# Mutating a minibinder against a SnoaL-like protein

The target was a SnoaL-like domain-containing protein from Nectriaceae.

Target sequence: MTSTSSHVNWTSSLDKYEKGFESIFIGEPATTQADLERLFTEDYTSIVDGKSIEFPESVEHIQHLRQVTTAIKVQVTHFLRQGNQLAERHFVTAEFSNKPPSKYEVFLFATVDESGRIERLVETLRQMDGLEEHKNLGSARA

Starting binder sequence: SEEEIMELALTMASYSPSKAMIEAIAEFLRSLPPGLYEEFMRRLREMAERDPRIREALERYER

A model of the two together, with the target as the first chain:
């Protein structure tokens, strides 16, 4: 049994992807970089609503998300893989201590390396519910 | 199914259209059996007639 391969190949099925994606948002802020390194490649890049985000910026953003949220739920409704390509749609519900929860719909395309880590992703995110100040919590904003 | 893929691709392009989004969708569709990329582009051009954001993104994609 190879637990490391299982964690790194998190994009091989809907169920693994959903749990892996949820794990991005859940955990100690201090372990954020290590957690992301298991899911994304070192030269990982992302484009969120047309803006480029680099790995260190993603780490800082997720550290903040983990600090301010009290619960996260991810539900993947569409998951498609072909070769090294991935397309998916999911919803995120985020809860906070003294503020209303937020709900998001996310669409995402990505490329994946041989071990199943994401090399590059392009996403668009829509807030369905919640405060205006939480509009782009699921991704970095410039 | 091919219908689900097309619905997903067109919905994604309509929410926050950009050159990068169209490039990512196109790359995915070209990895599938032929025809899907061409259908996506055809429908995207139709949407661009009614949505300036999509027209601008498509123009940037096509140069």
């Amino acid at each position: 049994m190879t637990s490391t391969s299982s964690h790194v190949n998190w994009t091989s099925s809907l169920d693994k992807y959903e749990k892996g994606f949820e794990s991005i948002f859940i955990g100690e802020p201090a372990t954020t970089q290590a957690d992301l390194e298991r899911l994304f490649t070192e030269d990982y890049t992302s484009i969120v609503d047309g803006k480029s985000i680099e790995f260190p910026e993603s780490v800082e953003h997720i550290q903040h998300l983990r600090q301010v949220t009290t619960a996260i739920k991810v539900q993947v409704t569409h998951f498609l893989r072909q070769g090294n390509q991935l397309a998916e749609r999911h919803f995120v519900t985020a809860e906070f201590s003294n503020k209303p929860p937020s709900k998001y719909e996310v669409f995402l395309f990505a490329t994946v390396d041989e071990s199943g880590r994401i090399e590059r992703l392009v996403e668009t995110l829509r807030q369905m519910d919640g405060l205006e100040e939480h509009k782009n919590l699921g991704s970095a904003r410039a | 199914s091919e219908e689900e893929i097309m619905e997903l691709a067109l919905t994604m392009a309509s929410y926050s259209p950009s050159k990068a989004m169209i490039e990512a969708i196109a790359e995915f569709l070209r990895s599938l059996p032929p025809g899907l990329y061409e259908e996506f582009m055809r429908r995207l051009r139709e949407m661009a007639e009614r949505d300036p954001r999509i027209r601008e993104a498509l123009e940037r994609y096509e140069r």

Nothing here was measured; all structures and outcomes are computed predictions.

## 1. Leucine 8 to phenylalanine

Mutating binder leucine 8 to phenylalanine was predicted to weaken binding relative to the starting design. Leu8, in the first helix, lay against the target's strand residues Arg89 and Phe107. The ring kept these neighbours and also reached target His78, Ala87, Glu88 and Phe109. Wider contact was therefore no guarantee of improvement, perhaps because a rigid ring fitted this site less comfortably than leucine. The starting design remained the current lead.

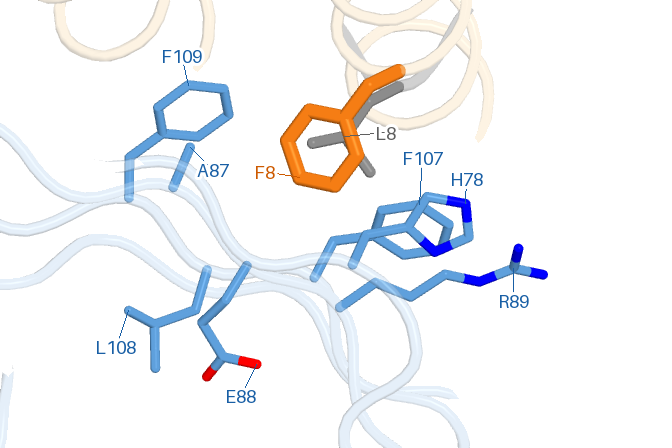
Binder leucine 8 (gray) to phenylalanine (orange), with target residues including His78, Arg89, Phe107 and Phe109 in blue. These views use one predicted model apiece and draw its polar contacts as dashes; the text goes by what most predictions agree on, which may be fewer bonds.

## 2. Methionine 12 to valine and tyrosine 15 to aspartate

A variant combining methionine 12 to valine with tyrosine 15 to aspartate was predicted to bind far worse. In the current lead's first helix, Met12 rested on target Phe107, Leu108 and Phe109, while Tyr15 touched target Phe107, Thr124 and Arg126 and hydrogen-bonded to Glu105. The variant could not be placed reliably on the target. Lost hydrophobic surface and a negative charge near Glu105 were both plausible causes, but the pairing did not separate them.

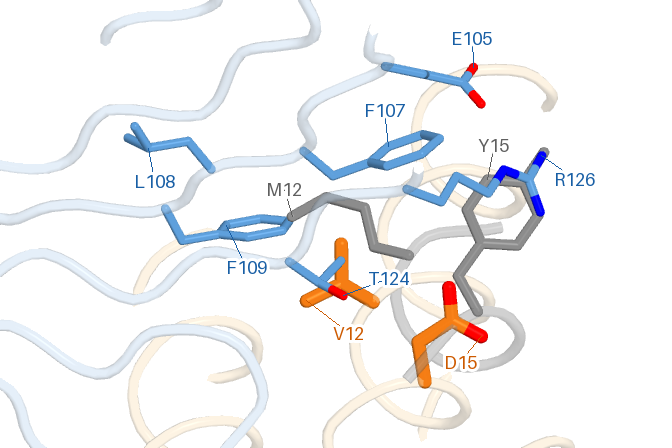
Methionine 12 to valine and tyrosine 15 to aspartate, with target Glu105, Phe107, Phe109, Thr124 and Arg126.

## 3. Leucine 8 to glutamate and glutamate 27 to asparagine

With leucine 8 changed to glutamate and glutamate 27 to asparagine, predicted affinity fell sharply. No dependable bound arrangement emerged. The first mutation put a charge where leucine had covered target Phe107. The other removed the charge with which Glu27, in the binder's second helix, had formed a salt bridge to target Arg120, alongside a hydrogen bond to Gln85. Either could have contributed.

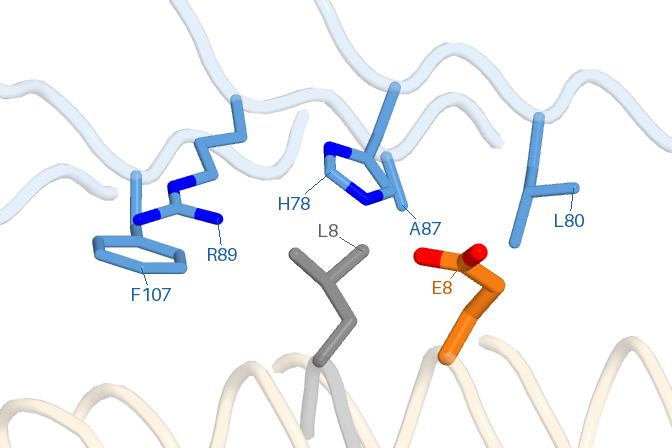
Leucine 8 to glutamate, with target His78, Leu80, Ala87, Arg89 and Phe107.

## 4. Isoleucine 25 to leucine

Changing isoleucine 25 to leucine made predicted binding weaker. Both side chains reached from the second helix to target Phe109, while binder Leu8 exchanged its contact with target Arg89 for one with Ala87. Because these isomers differ in branching rather than size, the cost may have come from altered seating of the helices.

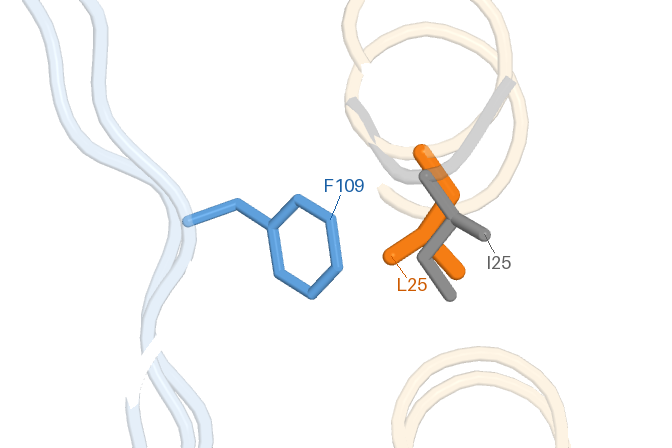
Isoleucine 25 to leucine, beside target Phe109.

## 5. Methionine 21 to glutamine and glutamate 46 to alanine

The variant carrying methionine 21 to glutamine and glutamate 46 to alanine was predicted to bind more tightly, and became the current lead. Met21, in the second helix, had leaned on target Val122, whereas Gln21 hydrogen-bonded to target Thr124. Glutamine has a similar reach but ends in an amide, a suitable partner for threonine. Elsewhere, binder Met12 lost touch with target Leu108. Position 46, in the third helix, made no lasting target contact in either form. Both mutations were carried forward, their separate effects unresolved.

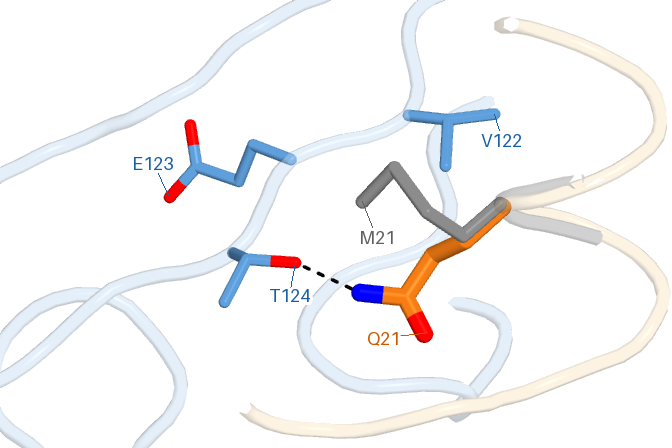
Methionine 21 to glutamine, with target Val122, Glu123 and Thr124.

## 6. Leucine 8 to asparagine

Leucine 8 to asparagine was predicted to weaken binding greatly. In the current lead, Leu8 sat among target Ala87, Arg89 and Phe107; with asparagine, the binder's position became uncertain. A small polar amide is costly to bury without hydrogen-bond partners, and it probably could not replace leucine's hydrophobic packing.

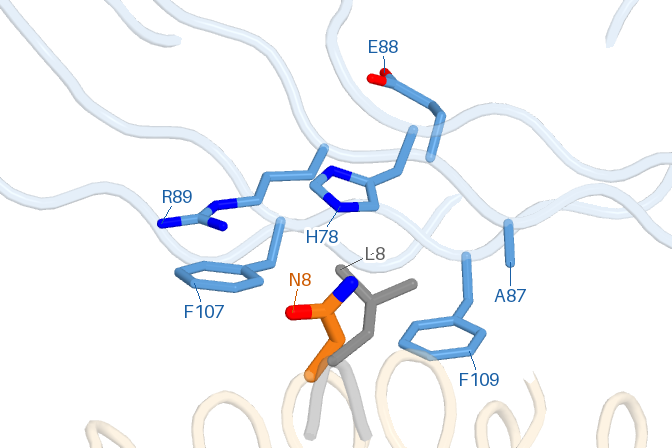
Leucine 8 to asparagine, with target Ala87, Arg89, Phe107 and Phe109.

## 7. Alanine 24 to leucine and phenylalanine 28 to alanine

When alanine 24 was mutated to leucine and phenylalanine 28 to alanine, predicted binding was much weaker. Along the second helix, Ala24 had faced target Val122, and Phe28 had spread across target Leu80, Gln85, Leu86, Ala87 and Phe109. The variant gave no trustworthy complex. Removing the ring may have left a cavity, and leucine may have crowded a close approach, but neither mutation was tested alone.

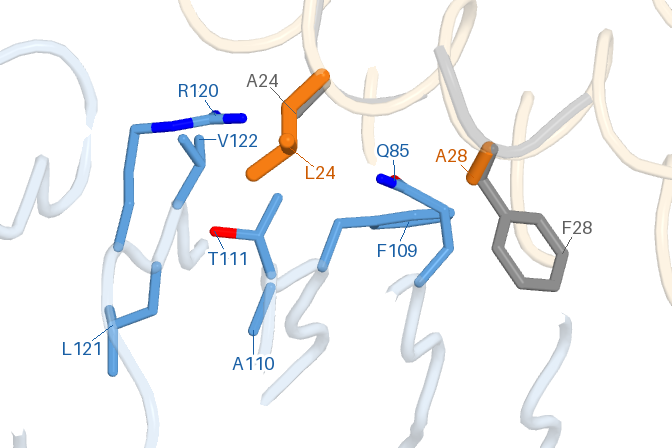
Alanine 24 to leucine and phenylalanine 28 to alanine, overlaid on the earlier design's pose, with target Gln85, Phe109, Arg120 and Val122.

## 8. Glutamine 21 to methionine

On returning glutamine 21 to methionine, predicted affinity fell. Methionine touched target Val122 and Thr124, but the hydrogen bond to Thr124 disappeared. Because binder Ala46 stayed in place, this variant isolated position 21 and showed that glutamine itself was favored, most likely for its polar interaction. The current lead kept Gln21.

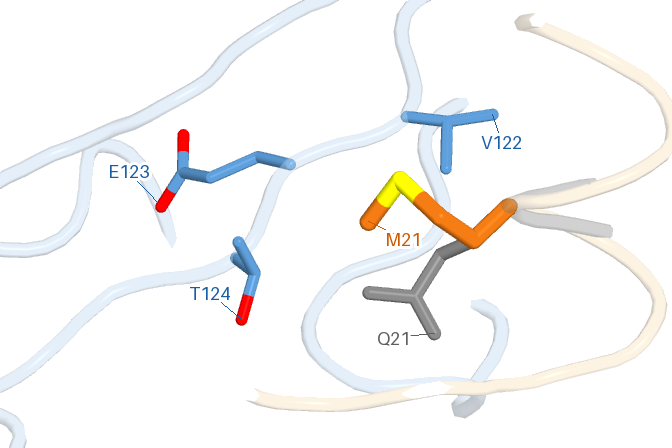
Glutamine 21 to methionine, with target Val122, Glu123 and Thr124.

## 9. Tyrosine 15 to aspartate

With tyrosine 15 to aspartate as the only mutation, the variant was predicted to bind far more weakly. Tyr15 lay against target Thr124 and Arg126 in the current lead, whereas the variant had no well-defined placement. A short carboxylate evidently could not stand in for the broad ring, even near a positive arginine. This mutation might therefore have sufficed for the loss in variant 2, although the background differed.

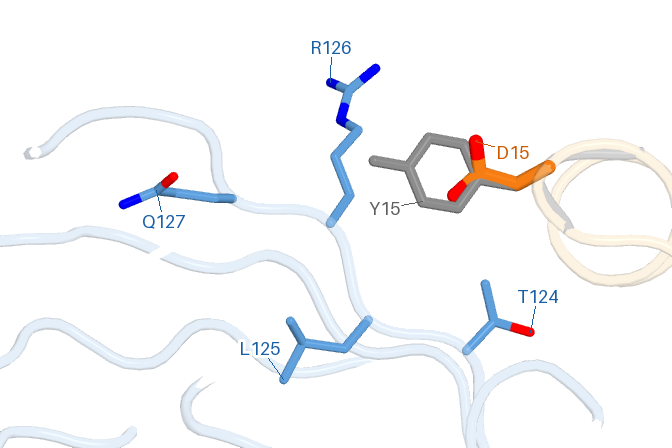
Tyrosine 15 to aspartate, overlaid on the earlier design's pose, with target Thr124, Leu125, Arg126 and Gln127.

## 10. Leucine 8 to arginine

After mutation of leucine 8 to arginine, predicted affinity fell steeply. Leucine had met target Ala87, Arg89 and Phe107, but the new complex was too uncertain for contacts to be assigned. Repulsion from Arg89 was possible. However, asparagine had fared similarly, as had the variant containing glutamate, so a simpler inference was that this site disfavored polar side chains.

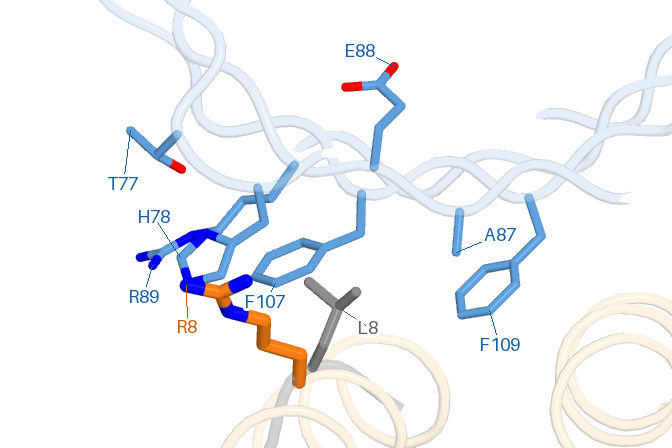
Leucine 8 to arginine, overlaid on the earlier design's pose, with target His78, Ala87, Arg89 and Phe107.

## 11. Serine 16 to tyrosine

The serine 16 to tyrosine variant was predicted to bind worse. Ser16, in the loop after the first helix, touched Asp49 in a target loop. Tyrosine preserved that contact and added a hydrogen bond to the Asp49 backbone, so the contacts did not explain the loss. The binder's loop may simply have suited a small residue.

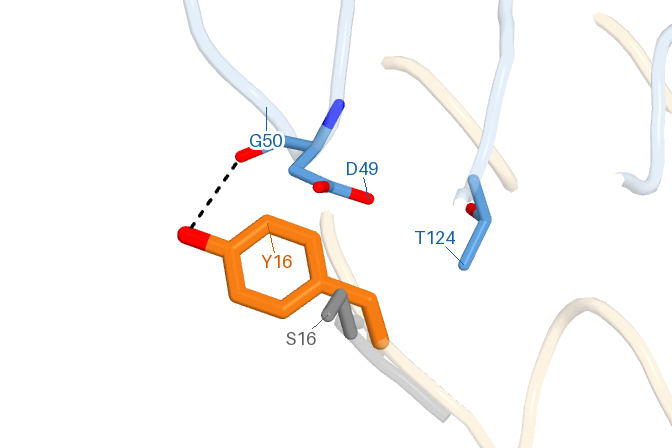
Serine 16 to tyrosine, with target Asp49, Gly50 and Thr124.

## 12. Serine 16 to tyrosine and isoleucine 25 to phenylalanine

Pairing serine 16 to tyrosine with isoleucine 25 to phenylalanine was predicted to weaken binding. This time Tyr16 left target Asp49 for Phe107, Thr124 and Arg126, hydrogen-bonding to the arginine's backbone and side chain. Phe25 met target Phe109, as isoleucine had, but binder Phe28 lost its contact there, and binder Leu8 gained one with target His78. The added bulk seemed to rearrange the interface, though neither mutation could be singled out.

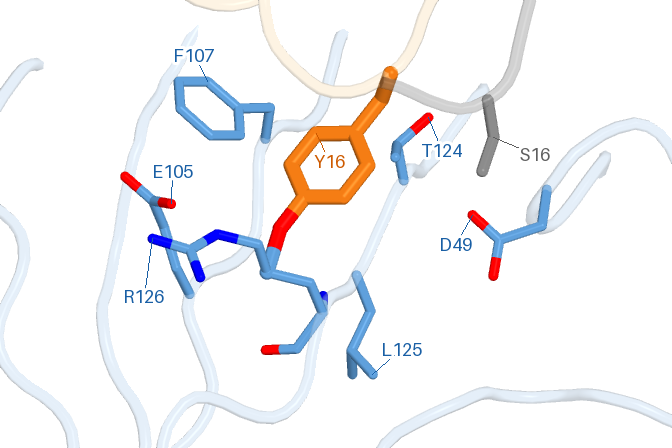
Serine 16 to tyrosine, with target Asp49, Phe107, Thr124 and Arg126.

## 13. Alanine 26 to glycine and methionine 47 to arginine

With alanine 26 mutated to glycine and methionine 47 to arginine, predicted affinity rose. Neither position, in the second and third helices respectively, consistently touched the target before or after. Binder Ile25, however, gained a contact with target Val122, suggesting an indirect adjustment that could not be assigned to either mutation. Both were carried into the current lead.

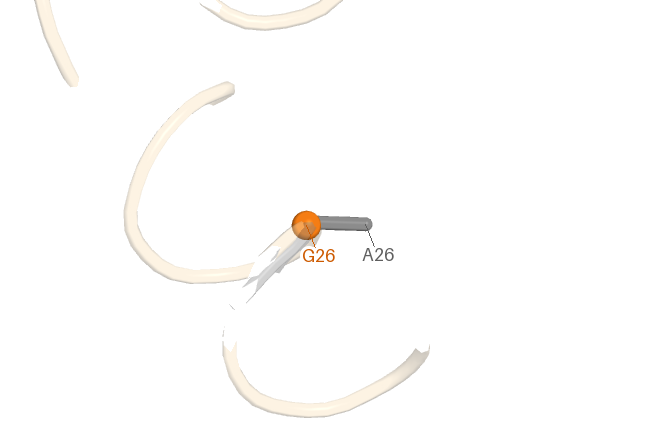
Alanine 26 to glycine, with the old binder overlaid on the new pose and no target residue near enough to draw.

## 14. Arginine 60 to glutamate

Arginine 60 to glutamate was predicted to strengthen binding, and this variant became the current lead. Neither side chain at this fourth-helix position engaged the target persistently, so the contacts offered no explanation. Reversing the charge might have affected the binder's own fold or its longer-range electrostatics.

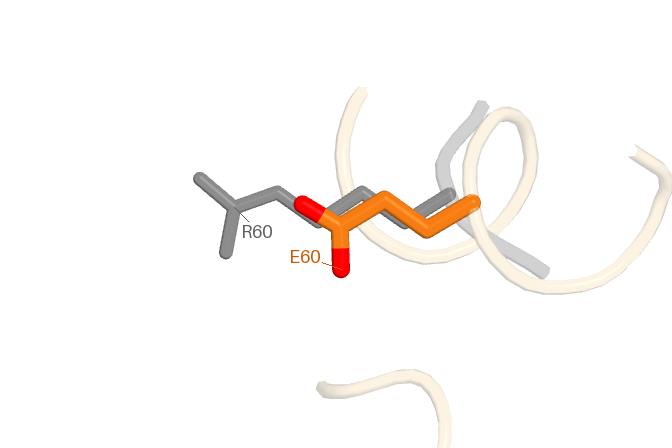
Arginine 60 to glutamate, with no target residue near enough to draw.

## 15. Leucine 8 to valine

Mutating leucine 8 to valine made predicted binding far weaker. Leu8 now contacted target Ala87, Arg89, Phe107 and Phe109; valine kept only Phe109 and picked up His78. Binder Ala9 parted from Phe109, and hydrogen bonds vanished between the binder's Met12 backbone and target Thr124, and between binder Ser16 and target Asp49. New contacts from binder Ala20 to target Ile47 and from binder Glu27 to target Gln85 did not compensate. Hydrophobicity alone appeared insufficient: valine is shorter and less suited to helices, and may have unsettled the whole first helix.

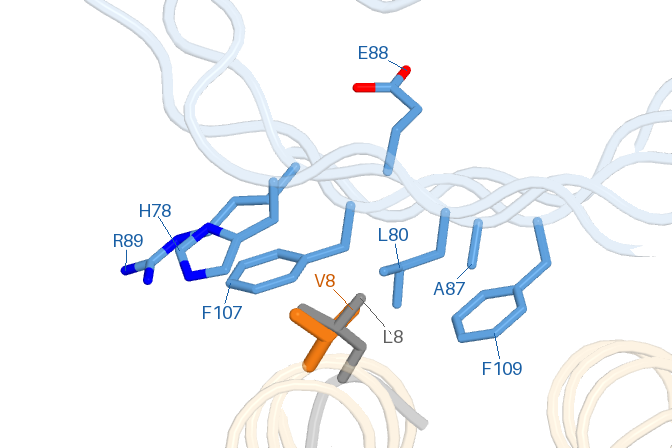
Leucine 8 to valine, with target His78, Ala87, Arg89, Phe107 and Phe109.

## 16. Serine 31 to glutamine

Serine 31 to glutamine left predicted affinity about the same. Ser31, at the end of the second helix, touched target Gln85 and hydrogen-bonded to it. Glutamine kept the contact without the bond, suggesting that this bond contributed little. The current lead retained serine.

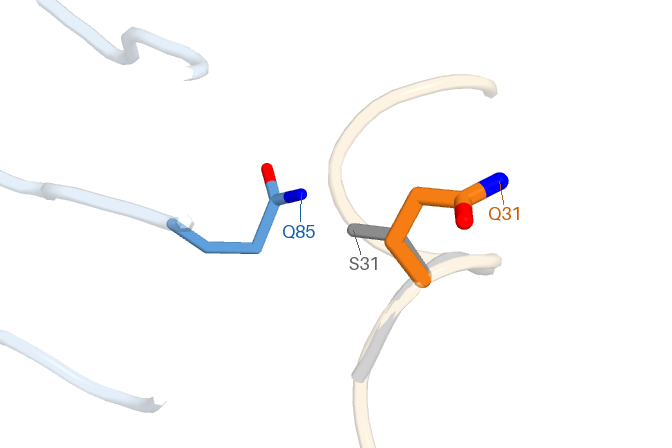
Serine 31 to glutamine, beside target Gln85.

## The final design

Variant 14 was the best overall and was predicted to bind far better than the starting design, with a confidently modelled interface. It carried methionine 21 to glutamine, alanine 26 to glycine, glutamate 46 to alanine, methionine 47 to arginine and arginine 60 to glutamate.

Final binder sequence: SEEEIMELALTMASYSPSKAQIEAIGEFLRSLPPGLYEEFMRRLRARAERDPRIREALEEYER

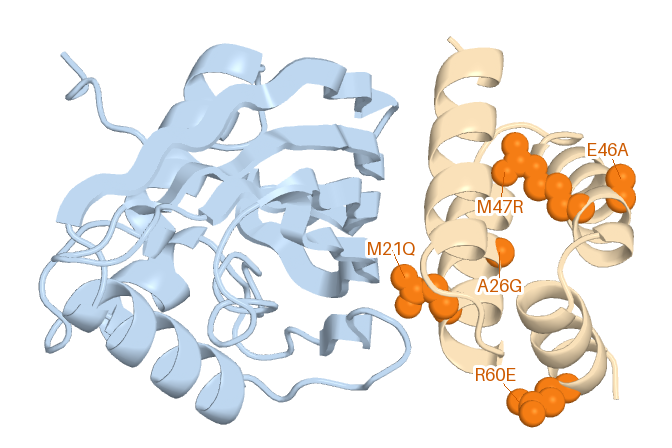
The final complex, with the target pale blue, the binder pale orange and side chains that differ from the start as orange spheres.

## What this target wants from a binder

The predictions favored hydrophobic coverage of the target's strands around Phe107 and Phe109. On the binder's first helix, this meant leucine at position 8, supported by the long Met12 and aromatic Tyr15. On the second, it meant isoleucine at position 25, with the small Ala24 and aromatic Phe28. Evidence for positions 12, 24 and 28 came only from contacts and paired mutations.

Beside this patch, the predictions favored polar partners: glutamine at binder position 21, which in the final model hydrogen-bonded to target Thr124 and the backbones of Asp49, Gly50 and Glu123, and a small serine at position 16 next to target Asp49. Away from the interface, they favored binder Glu60 and the pairing of Gly26 with Arg47.

They disfavored polar, charged, shorter or aromatic replacements for Leu8, aspartate at position 15, tyrosine at 16 and leucine at 25. Matching each site's shape and polarity appeared to matter more than adding contacts.